Scientist: The target is the Rho-binding antiterminator from Serratia.

Target sequence: MNAYQPINCDLHDHLEIACLYSWVLKIELDDGKVITAKPITTLTQPGDGEFLILDDGGDRVSIRLDYIHAITHLDKNKLIHRIVFK

Starting minibinder: MSKLEILKEFLKRMKESSPRKKKELDEIEKNGEKLIKKSDKDFTFELVETQRNEFLMVRFKGEPVYVFVLRKKGEPQIFKFDPSEEFKKLIQ

Here is the predicted structure of the unmutated complex.
Amino acid sequence: MNAYQPINCDLHDHLEIACLYSWVLKIELDDGKVITAKPITTLTQPGDGEFLILDDGGDRVSIRLDYIHAITHLDKNKLIHRIVFK
Amino acid sequence: MSKLEILKEFLKRMKESSPRKKKELDEIEKNGEKLIKKSDKDFTFELVETQRNEFLMVRFKGEPVYVFVLRKKGEPQIFKFDPSEEFKKLIQ
């Protein structure tokens, strides 16, 4: 696992907002995997990096922010907005 | 504090932090004043502080309208949401 590379501040703000609104997110990772889950919070772990903590049907999932390629928030069976991180 | 006072105070701090955004924030404040006066009870304001940011989250009848961001380090930011059908009726 490579050293954490901080993401753009605007993108971090968007993740915090999604957490505060409890929006279900479709998350596309750099390796092509896709996770659909409800974000809970961002978390800084000294020495390890920054993480997005999500609830996937009762299971906690942790994603390091620099592995995120794109996110899409979902609203009533409709994709509203897709944001590309990298 | 009233909803209008909360809005004016938060946006004042944003304008002080980024004079570049002053014109945009003045227009938002002017329109916001009119809308809050028309339908105050339907707006919900929530102030939230995180380690990195202060947020003013604005909803109309439960649907998001704006999020205003004051960063503890860096430029403030504005997130504007597509208006709900209820909000479209208000702004006509």

Colleague: All structures and outcomes here are computed predictions about the interface, with no experiments behind them.

Scientist: The first candidate changes binder glutamine 77, which grazes target Asp10 and Asp13 from strand 4, to tyrosine. What happens?

Colleague: Predicted affinity decreases sharply. No reliable pose emerges, so there are no contacts to explain why. The starting design remains the current lead.

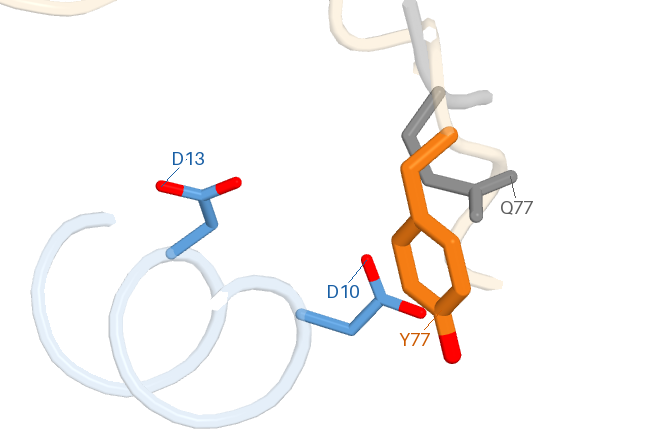
Glutamine 77 to tyrosine, with the old side chain gray, the new one orange, and target Asp10 and Asp13 blue. These views use one predicted model apiece and draw its polar contacts as dashes; the discussion ignores those that don't recur across predictions.

Scientist: On binder strand 3, Arg71 touches target Cys9 and forms salt bridges with Asp10 and Asp13. What about arginine 71 to aspartate?

Colleague: It is disfavored by the calculation. Those contacts vanish, as does binder Arg52's hydrogen bond to target His12, and the new carboxylate sits near target Asp13. Trading attraction for repulsion probably outweighs the contacts binder Gln77 gains with both aspartates.

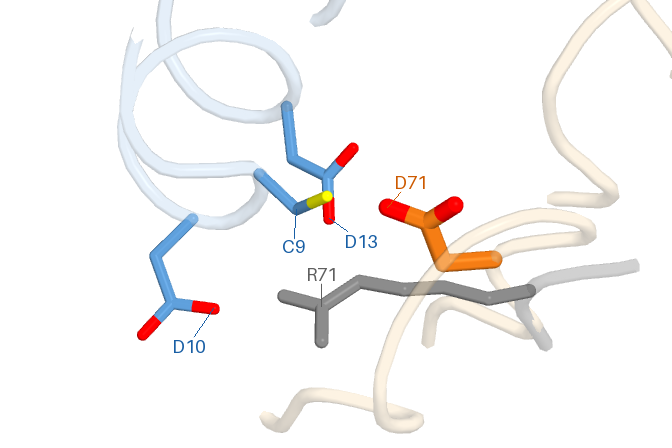
Arginine 71 to aspartate, with target Cys9, Asp10 and Asp13.

Scientist: And phenylalanine 81 to tyrosine, where strand 4 rests against target Trp23?

Colleague: Predicted binding is stronger, and this becomes the current lead. Tyr81 still rests on Trp23, so the contacts leave the gain unexplained.

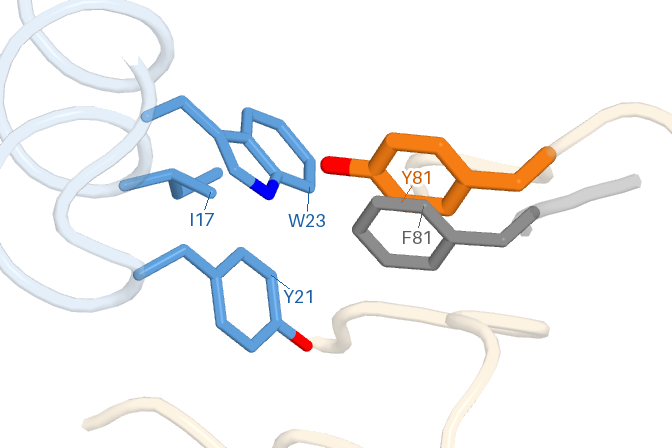
Phenylalanine 81 to tyrosine, with target Ile17, Tyr21 and Trp23.

Scientist: Binder Phe55, on strand 2, lies against target Glu16, Ile17 and Leu20. How does phenylalanine 55 to leucine fare?

Colleague: The calculation strongly disfavors it and cannot place the binder with confidence. Leucine is hydrophobic too, but may be too small to cover this stretch of helix.

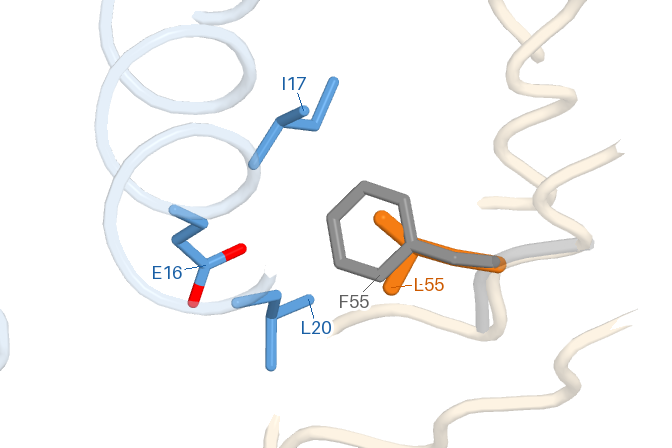
Phenylalanine 55 to leucine, laid onto the earlier design's pose, with target Glu16, Ile17 and Leu20.

Scientist: What about phenylalanine 79 to tyrosine? In the current lead, that strand 4 ring touches target Asp10, Asp13, His14 and Ile17.

Colleague: Predicted affinity increases, so Tyr79 joins Tyr81 in the current lead. The ring still packs against Asp13, His14 and Ile17, and the residue now hydrogen-bonds to both aspartates. Its hydroxyl likely gives this acidic patch a donor that phenylalanine lacks.

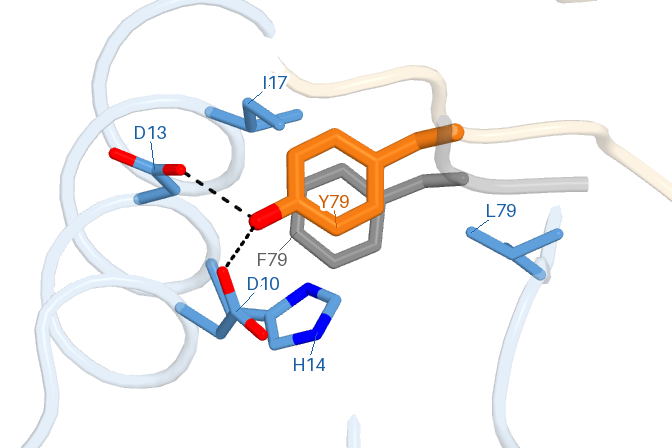
Phenylalanine 79 to tyrosine, with target Asp10, Asp13, His14 and Ile17.

Scientist: Binder Asp82, in a loop, only brushes target Leu79. What does aspartate 82 to asparagine do?

Colleague: Predicted binding is about the same, and the replacement is left out. Asn82 has no stable target contact, suggesting a peripheral position. Binder Glu63 comes near the like-charged target Asp75, with no evident net cost.

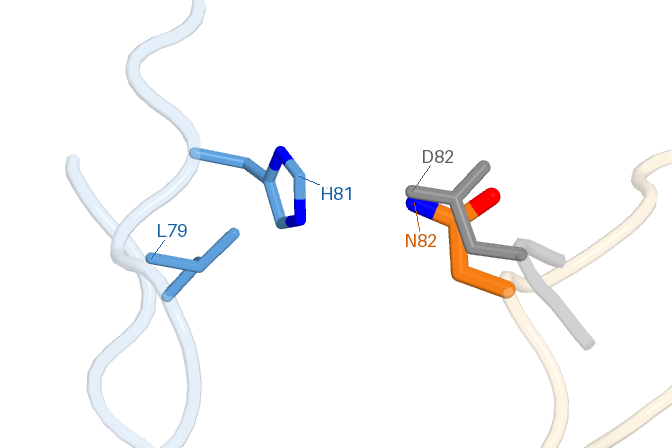
Aspartate 82 to asparagine, with target Leu79 and His81.

Scientist: Back at the binder ring covering target Glu16, Ile17 and Leu20, what about phenylalanine 55 to valine?

Colleague: Predicted binding is weaker. Valine reaches only Leu20, and binder Val48 loses its own contact with that residue. Both smaller replacements suggest that this patch needs the ring's breadth.

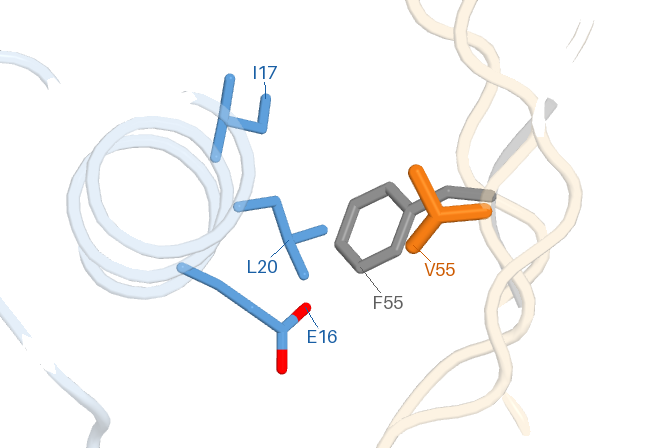
Phenylalanine 55 to valine, with target Glu16, Ile17 and Leu20.

Scientist: Binder Pro64, on strand 3, sits against target Tyr21. How does proline 64 to arginine come out?

Colleague: There is a large decrease in predicted affinity. Arginine touches target Tyr21 and Trp23, but binder Tyr81 loses its packing with Trp23. The long side chain may disrupt that aromatic pair, and losing proline may loosen the backbone.

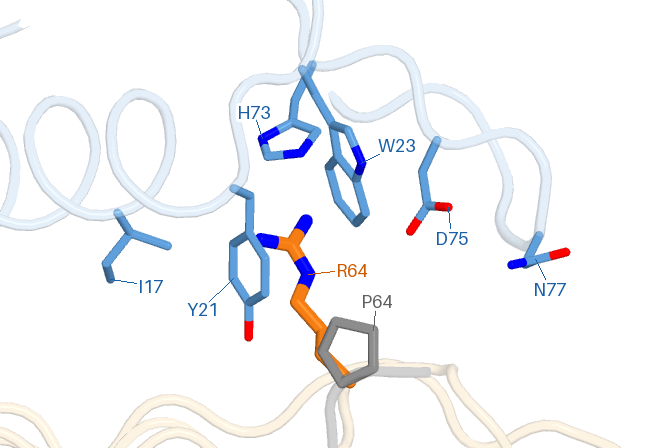
Proline 64 to arginine, with target residues including Tyr21 and Trp23.

Scientist: On the same strand, binder Val67 meets target Ile17 and Tyr21. What follows from valine 67 to methionine?

Colleague: This candidate is disfavored by the calculation. Methionine keeps only Ile17, and the binder shifts. Its Glu46 gains contact with target Tyr21 and its Arg52 with target Glu16, but its Phe55 and Met57 leave target Leu20, and its Pro64 leaves Tyr21. The longer chain probably fits poorly here.

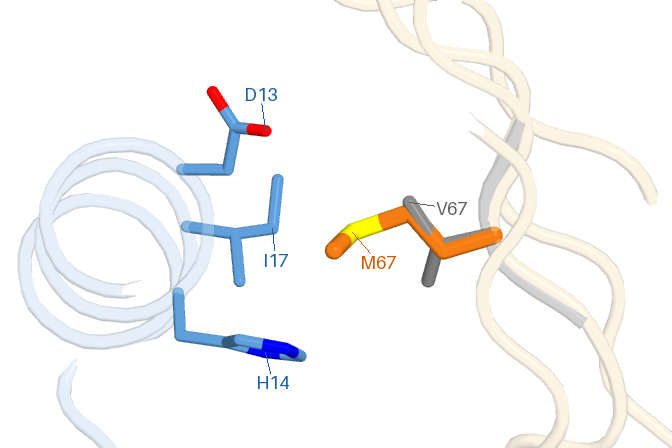
Valine 67 to methionine, with the old binder laid onto the new pose beside target Asp13, His14 and Ile17.

Scientist: Binder Arg52, in a loop, touches and hydrogen-bonds to target His12 and forms a salt bridge with target Glu50. And arginine 52 to threonine?

Colleague: Predicted affinity holds about level, so arginine stays. Threonine still touches His12 and hydrogen-bonds to target Glu16, perhaps offsetting the lost polar contacts.

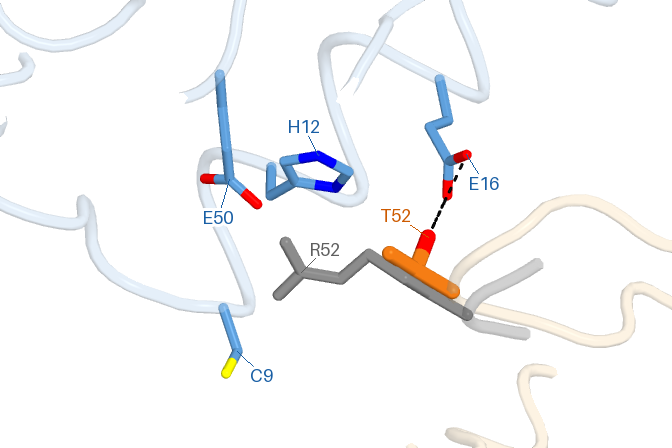
Arginine 52 to threonine, with target Cys9, His12, Glu16 and Glu50.

Scientist: What about tyrosine 81 to lysine, at the binder's contact with target Trp23?

Colleague: Predicted affinity decreases. Lysine only skims target Ile17, Tyr21 and Trp23, presumably because it lacks the flat face that phenylalanine and tyrosine both offer.

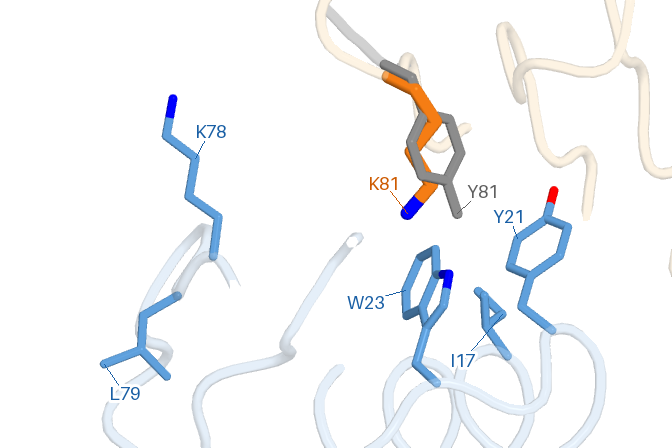
Tyrosine 81 to lysine, with target residues including Ile17, Tyr21 and Trp23.

Scientist: Binder Val69, on strand 3, hardly reaches target Asp13. What happens with valine 69 to lysine?

Colleague: Predicted binding is much weaker, and no dependable pose is found. Although lysine could pair with an aspartate, it may crowd its neighbors or support the strand less well than valine. That remains a guess.

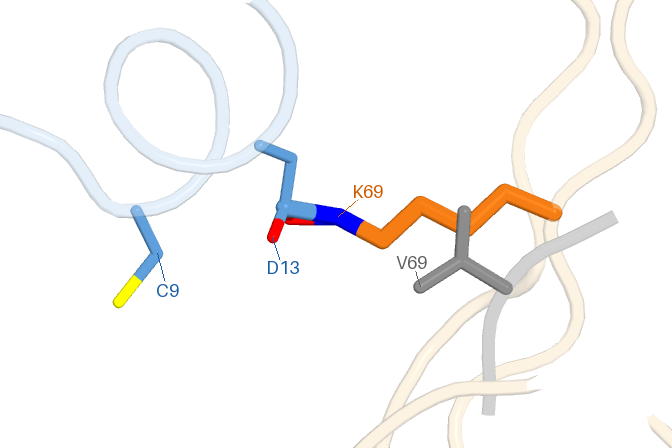
Valine 69 to lysine, with target Cys9 and Asp13.

Scientist: And valine 67 to isoleucine, where the binder meets target Ile17 and Tyr21?

Colleague: The calculation disfavors it. Both contacts persist, so they don't explain the loss. Taken with methionine, it suggests little room for anything larger than valine.

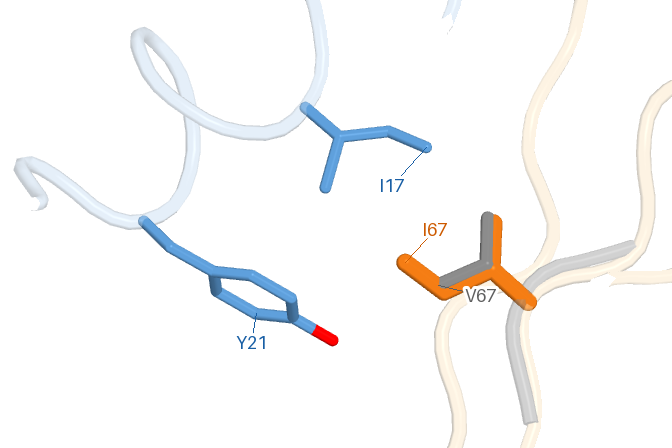
Valine 67 to isoleucine, with target Ile17 and Tyr21.

Scientist: Binder Glu63, on strand 3, has no lasting target contact. What does glutamate 63 to lysine do?

Colleague: It leaves predicted affinity essentially unchanged and is not kept. Lysine finds no steady partner either, which may be why reversing the charge matters little.

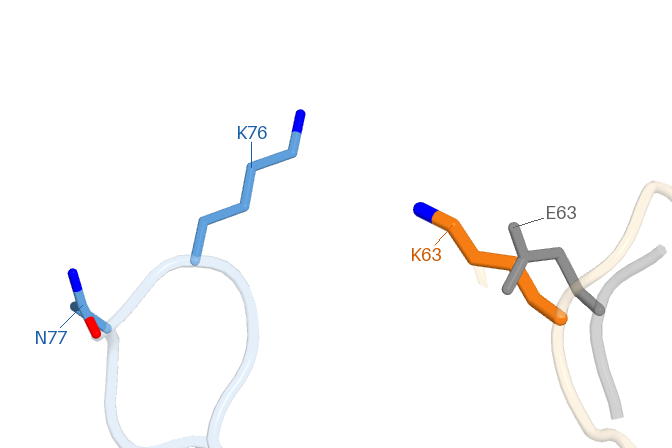
Glutamate 63 to lysine, with target Lys76 and Asn77.

Scientist: On strand 2, binder Arg59 leans on target Tyr21. How about arginine 59 to asparagine?

Colleague: This replacement is favored by the calculation and enters the current lead. Asn59 keeps the packing and adds a hydrogen bond to Tyr21. The shorter amide is probably better placed to meet that tyrosine.

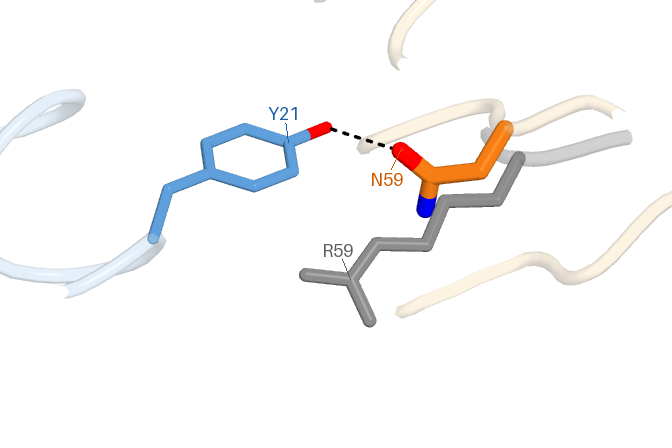
Arginine 59 to asparagine, with target Tyr21.

Scientist: What about aspartate 26 to glutamate, in binder helix 2, where there is no regular target contact?

Colleague: Predicted binding stays much as it was, and aspartate is retained. Glutamate also makes no stable contact, apparently being too far from the target.

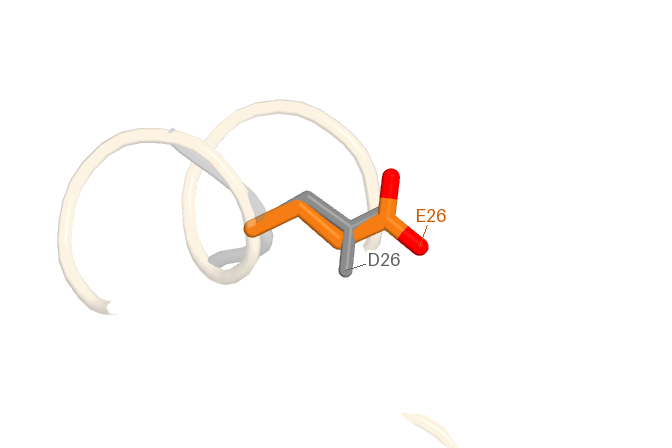
Aspartate 26 to glutamate, with no target residue close enough to draw.

Scientist: Binder Val58, on strand 2, just grazes target Tyr21. And valine 58 to leucine?

Colleague: The calculation shows no clear preference, so the current lead stands. Leucine has no persistent target contact, suggesting this position contributes little to the interface.

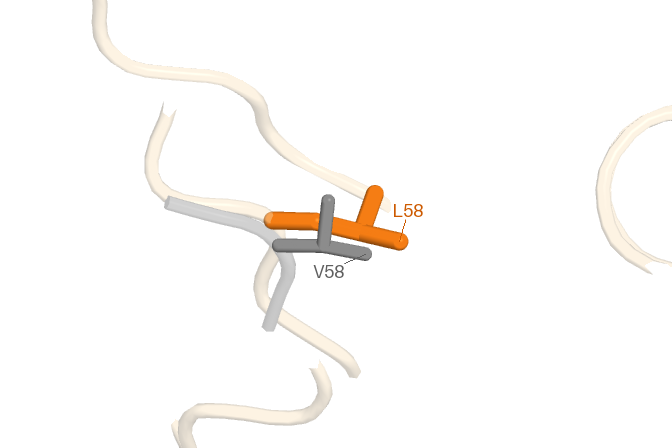
Valine 58 to leucine, with no target residue near enough to show.

Scientist: Which design comes out best overall?

Colleague: The one combining phenylalanine 81 to tyrosine, phenylalanine 79 to tyrosine and arginine 59 to asparagine. Its predicted binding is far stronger than the starting design's, and its interface is modelled with confidence.

Final sequence: MSKLEILKEFLKRMKESSPRKKKELDEIEKNGEKLIKKSDKDFTFELVETQRNEFLMVNFKGEPVYVFVLRKKGEPQIYKYDPSEEFKKLIQ

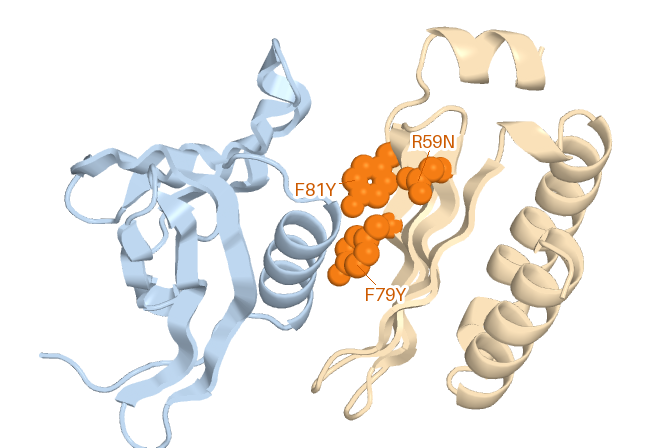
The final complex, with the target pale blue, the binder pale orange, and side chains that differ from the start as orange spheres.

Scientist: So what does this target want from a binder?

Colleague: The predictions favor a sheet that matches two neighboring patches. For the hydrophobic patch of target Ile17, Leu20, Tyr21 and Trp23, they favor a broad ring at binder position 55, compact valine at 67, proline at 64 and an aromatic residue at 81, preferably tyrosine. Binder Val48 and Met57 add packing, while Asn59 both touches and hydrogen-bonds to target Tyr21.

For the acidic patch of target Asp10, Asp13 and Glu16, they favor positive charge at binder position 71 and hydrogen-bond donors, notably Tyr79, supported by Thr50, Asn53 and Gln77. Binder position 52 accepts arginine or threonine, and the peripheral replacements at 26, 58, 63 and 82 make little difference.

On the binder, the predictions argue against shrinking Phe55, enlarging Val67, or introducing aspartate at 71, arginine at 64, lysine at 69 or 81, or tyrosine at 77. They favor replacements that preserve existing packing while offering a neutral polar group.